Side-chain swaps in a minibinder against an Imm33 domain protein

The target was an immunity protein Imm33 domain-containing protein from Bacillota, or possibly one domain of it: MSEFNDFPNTMVITLKEILDGKKPVLYVSHDEEDGMWQFLDGSDELDTDNARIVTLEEILEIDGSLSSLWDLPIGWKAERVNKDTKWVRQENA

The starting design was a minibinder of 92 residues: QNYPNVEITREELREALKRLKEELEKMGIEPEEFPPGPPDSVDELLADVLAYVVKGDPDIVKKFFEENGLNPEYVKKLLSPRMALILEIVLQ

Here is the predicted structure of the unmutated complex.
């Protein structure tokens, strides 16, 4: 939490099922266009009905492993196969 | 829903959002942080408003929209895709 450059109360996008503990975070992006962070389950499309906005602090409390992504550069994404595997980082094309 | 089926202009939306932002500032609520939007835009003003309410009661935004005739369908047409999505999430 203190490692991210963004303030802990920065708004971020995630999913209802992640907040409810039903799905892990498997896809993270730090978007170039506006600096938004997205913490998603790795599915191909964002379903608006499932989308939620919380603070960075809140999503980090739900999944502390996300703290390792504090230095993910703007314009990059990180993906993992499941919550027990390492993140693979790459630039968004 | 209690929204009129009347389009609004970008300037009307800007003025309404300025009023709402000022009201929220006077309430002494500490806002959350939102990544910056395009300067001088309704996107920026809406982000400022939402920063006050994202962790609170979304009914504040819904009530303001109703009281000022701000139909979300028409409002979203004036916003960037990102801010339209965020507004939709908040108003759910």
């Amino acid at each position: 939490m203190s490692e991210f450059n963004d303030f802990p109360n920065t708004m971020v996008i995630t999913l209802k099922e992640i907040l409810d503990g039903k799905k892990p975070v498997l896809y993270v992006s730090h978007d170039e266009e506006d600096g938004m962070w997205q913490f998603l389950d790795g599915s191909d499309e964002l379903d608006t009905d499932n989308a939620r906005i919380v603070t960075l602090e809140e999503i980090l409390e739900i999944d502390g492993s996300l703290s390792s992504l504090w230095d993910l550069p703007i314009g990059w994404k990180a993906e993992r196969v499941n919550k027990d595997t390492k993140w693979v980082r790459q630039e968004n094309a | 829903q209690n929204y009129p089926n009347v389009e609004i202009t970008r300037e009307e939306l800007r003025e309404a959002l300025k009023r709402l932002k000022e009201e929220l500032e006077k309430m002494g609520i500490e806002p959350e942080e939102f990544p910056p939007g395009p300067p001088d835009s309704v996107d920026e003003l809406l982000a400022d408003v939402l920063a006050y309410v994202v962790k609170g009661d979304p009914d504040i935004v819904k009530k303001f929209f109703e009281e000022n005739g701000l139909n979300p369908e028409y409002v979203k047409k004036l916003l960037s895709p990102r801010m339209a999505l965020i507004l939709e999430i908040v108003l759910q």

Every structure here was computed, and every effect on binding came from a prediction model's assessment of the interface rather than from measurement.

The site centered on a hydrophobic patch formed by the target's strand residues M11, M36 and I53. Around it lay a loop containing F7 and N9, another containing T48, and acidic residues in two places, D31 with D34 and E57 with E58.

The binder met this surface in three regions. A loop from E32 to P35 ran alongside the target, with E33 making backbone hydrogen bonds to target N9 and M11, and F34 resting on target M11 and M36. At the end of helix 2, binder V54 touched target M11 and I53, while its neighbor K55 lay against target T55 and formed a salt bridge with E58. On helix 5, binder R82 paired with target D31 and D34, I86 and I89 covered target I53, and L85 and E88 met target T48. Just beyond that helix, binder Q92 hydrogen-bonded to target R52 and the backbone of T48.

Trial 1 applied F34D+L50P to the starting design, the initial running best, and the variant was predicted to bind far worse. It could not be placed reliably on the target. Aspartate put a charge where phenylalanine had covered target M11 and M36, and proline, which lacks a backbone NH, may have disrupted helix 2. Either swap could have been responsible.

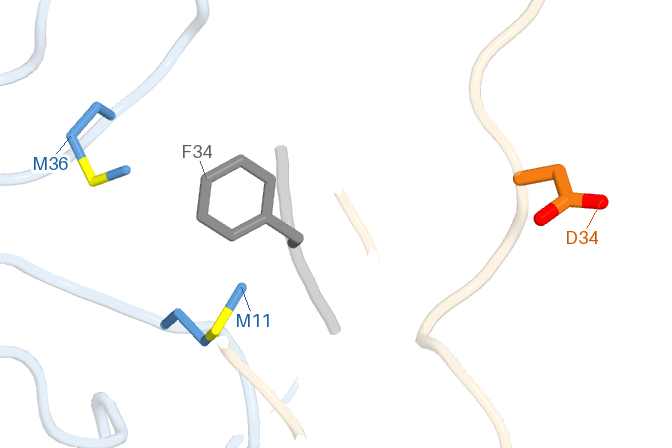
F34D laid onto the earlier pose beside target M11 and M36, with the old side chain gray, the new one orange and target residues blue. These views use one predicted model apiece and draw its polar contacts as dashes; the text goes by what most predictions agree on, which may be fewer bonds.

Trial 2, P31Y, gave a poorer predicted binder. The loop proline had only grazed target N9, whereas tyrosine made a hydrogen bond to it through the backbone. Elsewhere, binder V54 lost target I53 and binder Q92 lost its bond to target R52, so a local gain may have come at the expense of the wider fit.

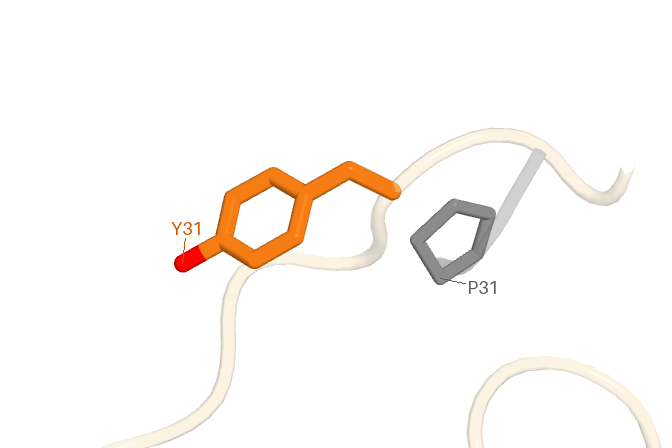
P31Y, with no target residue close enough to be drawn.

In trial 3, P31S+L85H was predicted to be deleterious. Serine stayed at the fringe of target N9, and histidine touched target T48 as leucine had. The bond from binder Q92 to target R52 disappeared again. A looser loop or a more polar face on helix 5 could explain the result, but the two were not separated.

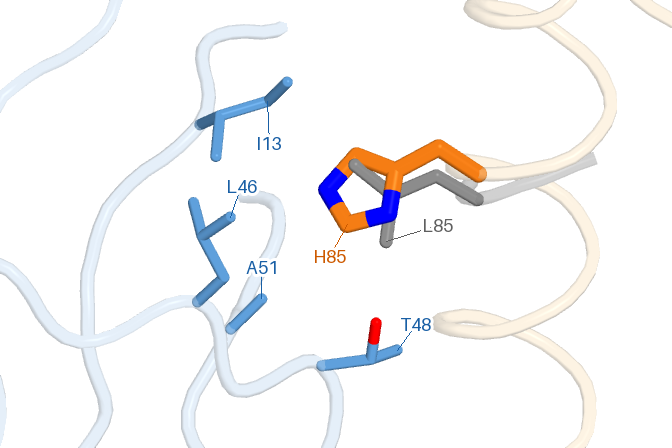
L85H among target I13, L46, T48 and A51.

K55L, in trial 4, was inferior to the running best by the score. Leucine kept neither the lysine's contact with target T55 nor its salt bridge to E58, and binder V54 and Q92 lost their contacts with target I53 and R52, respectively. A shorter, uncharged side chain seemed poorly suited to this acidic edge.

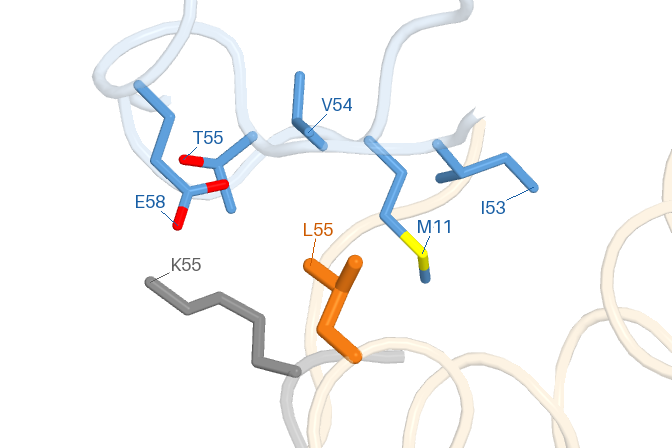
K55L with target M11, I53, V54, T55 and E58.

Trial 5 made K55Y, which was also predicted to bind worse. Tyrosine lay against target V54 and T55 and hydrogen-bonded to E58 and the T55 backbone, while binder I89 and Q92 lost hold of target R52. Even a well-connected neutral residue apparently could not stand in for the positive charge.

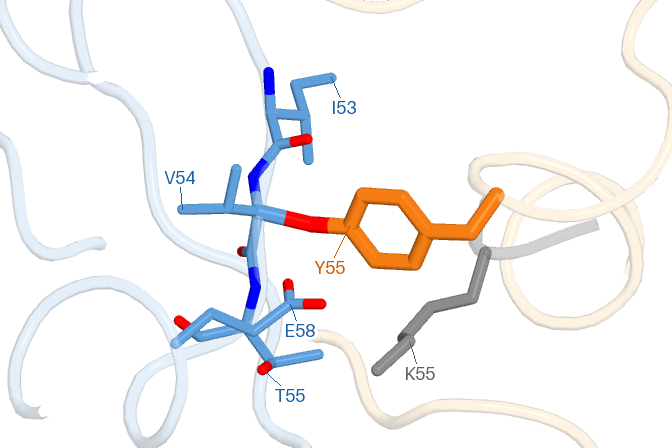
K55Y with target I53, V54, T55 and E58.

Trial 6 combined P36R+K55H and produced a poorer predicted binder. Arginine, like the loop proline before it, only brushed target D34. Histidine kept the contact with target T55 but not the salt bridge to E58. Since histidine is mostly uncharged at neutral pH, this fit a preference for a cation at binder position 55, although P36R may have contributed.

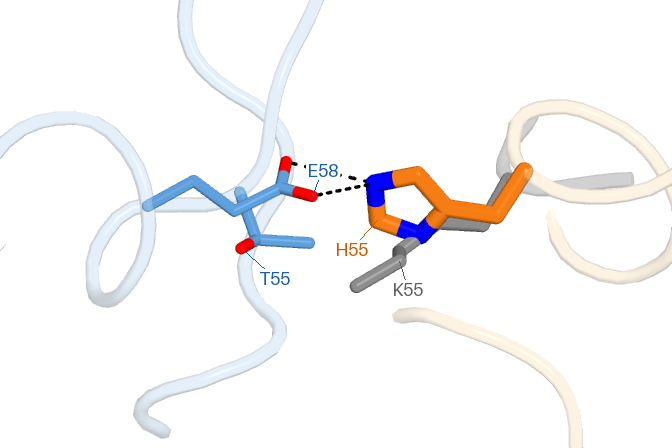
K55H beside target T55 and E58.

With P31L+F34I, trial 7 was predicted to bind worse. Binder position 31 remained marginal, while isoleucine gave up the ring's contacts with target M11 and M36 and merely skimmed F7. Binder E33 lost its backbone bonds to target N9 and M11, and binder P35 left target M36. New contacts, including binder L50 with target M11 and a salt bridge from binder K55 to target E57, apparently did not make up for the loosened loop.

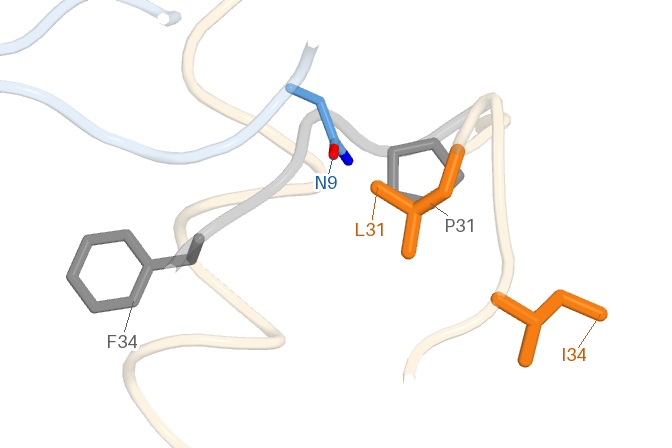
P31L+F34I near target N9, with the old binder laid onto the new pose.

Trial 8, P31L+E33D, was inferior by the score. Leucine found no lasting partner. Aspartate, one methylene shorter than glutamate, lost the backbone pairing with target N9 and M11 and scarcely reached F7 and T10. The links from binder K55 to target E58 and binder Q92 to target R52 went too. Conserving the charge had not conserved the loop's fit, though either swap could have disturbed it.

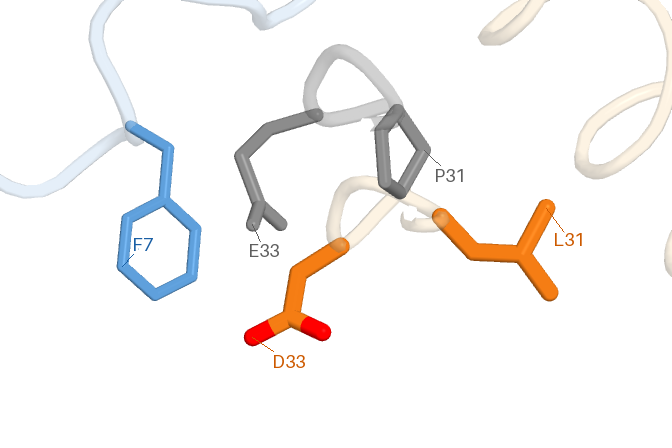
P31L+E33D near target F7, with the old binder laid onto the new pose.

Trial 9 introduced E33K+L85F, which was predicted to bind better and became the running best. Despite the reversed charge, lysine kept the contacts with target F7, N9 and T10 and the backbone bonds to N9 and M11. On helix 5, where leucine had reached only target T48, phenylalanine spread across L46, D47, T48 and A51. Binder I89 and Q92 also settled against target T48.

The broad ring plausibly filled that surface more fully, but neither swap was tested alone, so neither can take the credit. Binder I89 and Q92 lost target R52 here as well, which suggested that this loss alone had not decided the earlier trials.

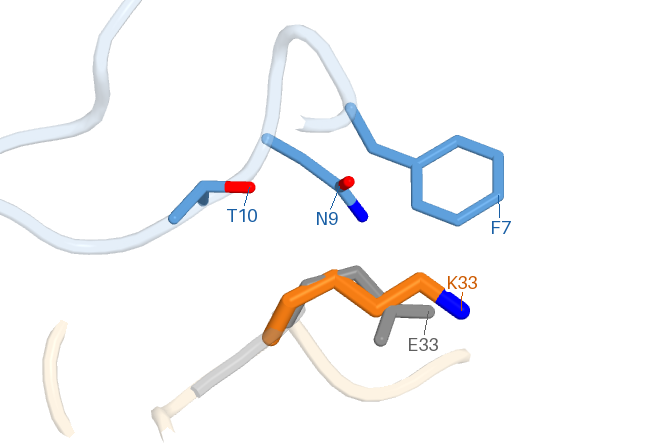
E33K beside target F7, N9 and T10.

Trial 10 added P38M and was predicted to be beneficial, so the running best now carried E33K+P38M+L85F. Neither proline nor methionine at this loop position made a consistent target contact, yet the binder sat differently. Its K33 left target F7, met P8 and formed a salt bridge with E57, while its E32 let go of target N9 and M11. Removing a rigid proline may have let the loop rearrange, an indirect effect that the methionine's own contacts could not explain.

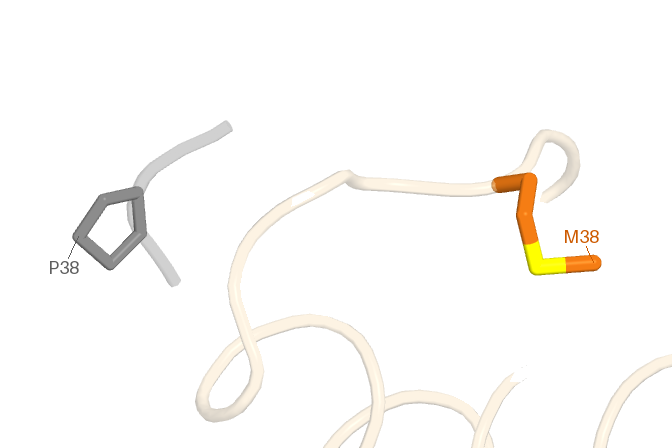
P38M with the old binder laid onto the new pose and no target residue near enough to be drawn.

In trial 11, R10P made a poorer predicted binder than the new running best. This helix 1 position had no regular contact with the target before or after, and the only change was an added contact between binder K33 and target N9. The contacts did not explain the result, though proline may have strained the helix.

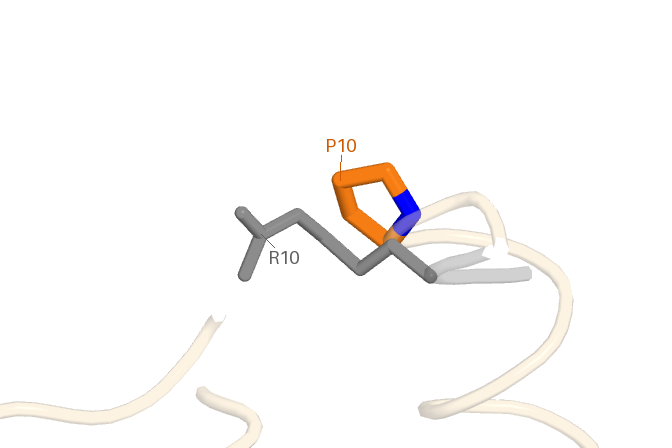
R10P, with no target residue within drawing range.

Trial 12 tried E32L+A51G, and the pair was predicted to be deleterious. Glutamate had hovered near target F7 and P8, but leucine lodged against M11 and T55. The binder moved, and its K33 returned to target F7, N9 and the M11 backbone, giving up P8 and the E57 salt bridge. Glycine had only faint contact with target M11 and may also have destabilized helix 2.

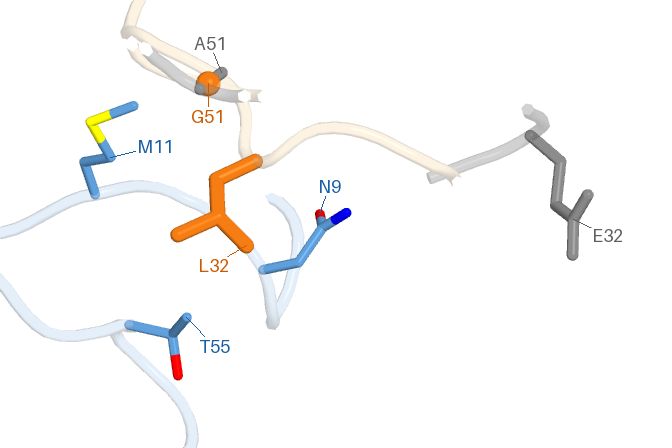
E32L+A51G with target N9, M11 and T55, the old binder laid onto the new pose.

E32L+Y74E, in trial 13, was predicted to bind far worse. Leucine again went to target M11 and T55, and binder K33 again lost target P8 and E57 as the binder repositioned. Binder position 74, on helix 4, had no stable target contact with either side chain, so any effect there was presumably indirect.

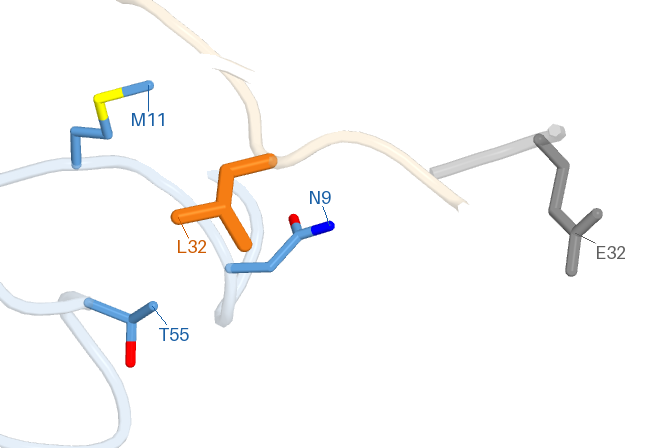
E32L near target N9, M11 and T55, with the old binder laid onto the new pose.

Trial 14 made two conservative swaps on helix 5, I86L+E88D, and was inferior by the score. Leucine retained target M11 and I53 and added I13, whereas the shorter aspartate nearly lost target T48. Reduced reach, aspartate's weaker helix preference or leucine's different branching could each have mattered.

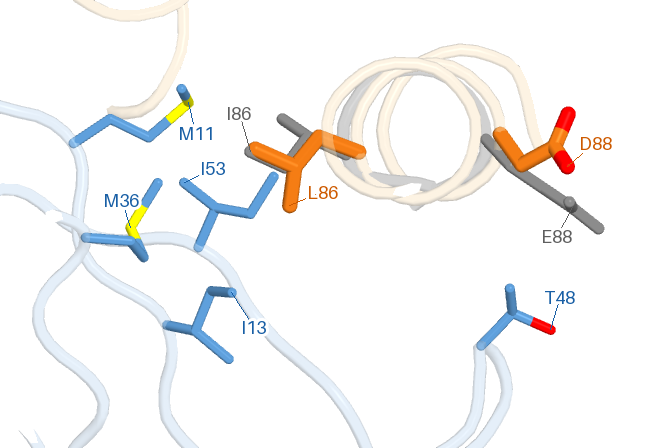
I86L+E88D with target M11, I13, M36, T48 and I53.

Trial 15 tested E32L alone and gave a far poorer predicted binder. Once more leucine sat on target M11 and T55, and binder K33 traded target P8 and E57 for F7, N9 and T10. This swap was therefore enough to cause the rearrangement seen in trials 12 and 13. A new hydrophobic contact probably drew the loop out of a more favorable arrangement, though the contacts did not show why the penalty was smaller alongside A51G.

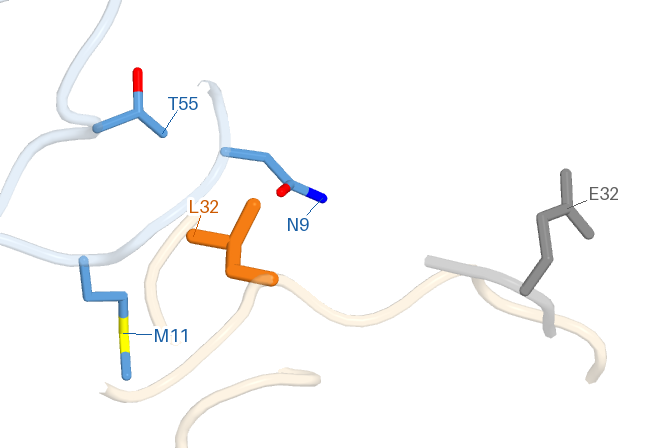
E32L on its own with target N9, M11 and T55, the old binder laid onto the new pose.

In trial 16, P35Y was predicted to be strongly deleterious. Proline had rested against target F7, but tyrosine lay against target D34 instead. Binder K33 lost its backbone bond to target N9 and its close fit against P8 and E57. The proline likely supplied both a compact partner for the aromatic ring and a restraint on the loop's shape.

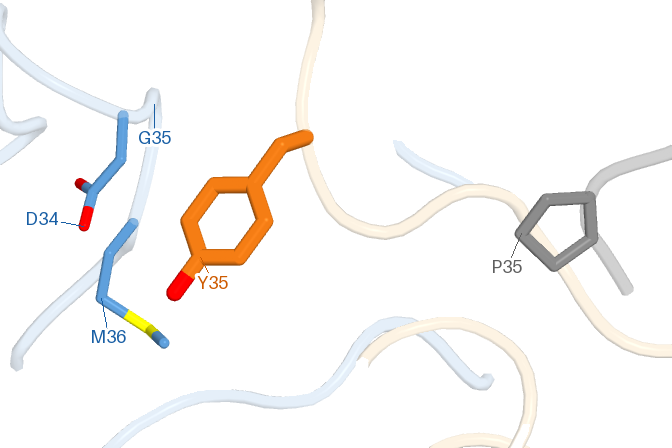
P35Y with target D34, G35 and M36, the old binder laid onto the new pose.

Trial 17, R82H+E88S, was predicted to bind far worse. No dependable placement on the target emerged. Arginine had formed salt bridges with target D31 and D34 while lying against I13 and M36, and histidine has neither its reach nor its reliable charge. That was a plausible main cause, but serine also shortened a side chain that had touched target T48.

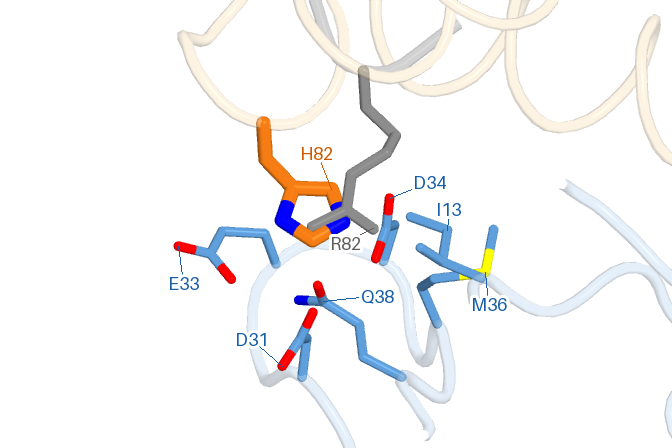
R82H among target I13, D31, E33, D34, M36 and Q38.

V61L, in trial 18, was predicted to be about neutral and was not carried forward. Neither valine nor leucine at this helix 3 position engaged the target in a sustained way, consistent with a mild hydrophobic exchange outside the interface.

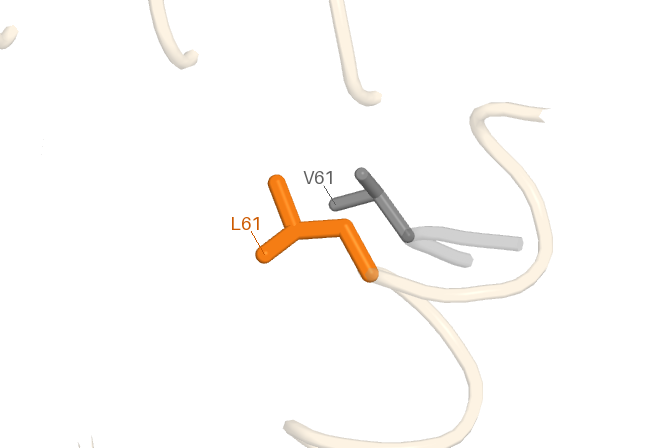
V61L, with no target residue close enough to appear.

The overall best was the design from trial 10, carrying E33K+P38M+L85F. It was predicted to bind far better than the starting design, and its interface was modelled with confidence.

Its sequence was: QNYPNVEITREELREALKRLKEELEKMGIEPEKFPPGMPDSVDELLADVLAYVVKGDPDIVKKFFEENGLNPEYVKKLLSPRMAFILEIVLQ

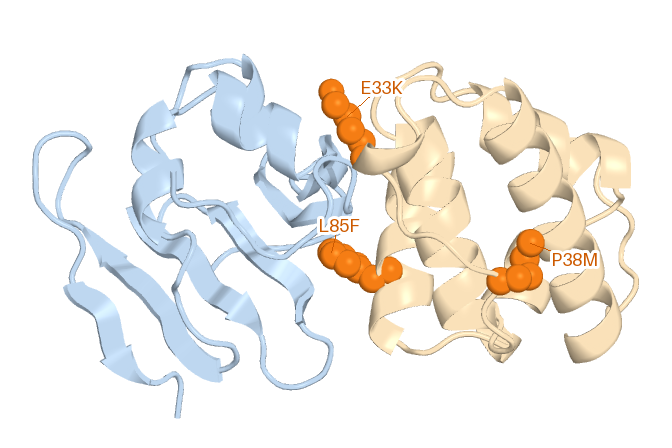
The whole final complex, with the target pale blue, the binder pale orange and the side chains of E33K+P38M+L85F as orange spheres.

Taken together, the predictions favored a hydrophobic center with positive charges at its edges. Binder L50, V54, M83, I86, I89 and V90 covered target M11 and I53. An aromatic residue at binder position 85, introduced together with K33, extended that cover to target D47, T48 and A51, with binder E88 and Q92 also meeting T48. Long cationic side chains suited the acidic margins: binder R82 for target D31 and D34, and binder K33 and K55 for the region around target E57 and E58.

In the binder's loop, the predictions favored backbone pairing between K33 and target N9, phenylalanine at 34, prolines at 35 and 36 against target F7, and methionine over proline at 38. They disfavored leucine at 32, tyrosine at 31 or 35, and neutral replacements for K55. Variants that put proline into a helix, or that shortened R82 or E88 alongside another swap, also fared worse. An added contact was not enough by itself, and the favored design kept the loop seated and the salt bridges on both acidic margins intact.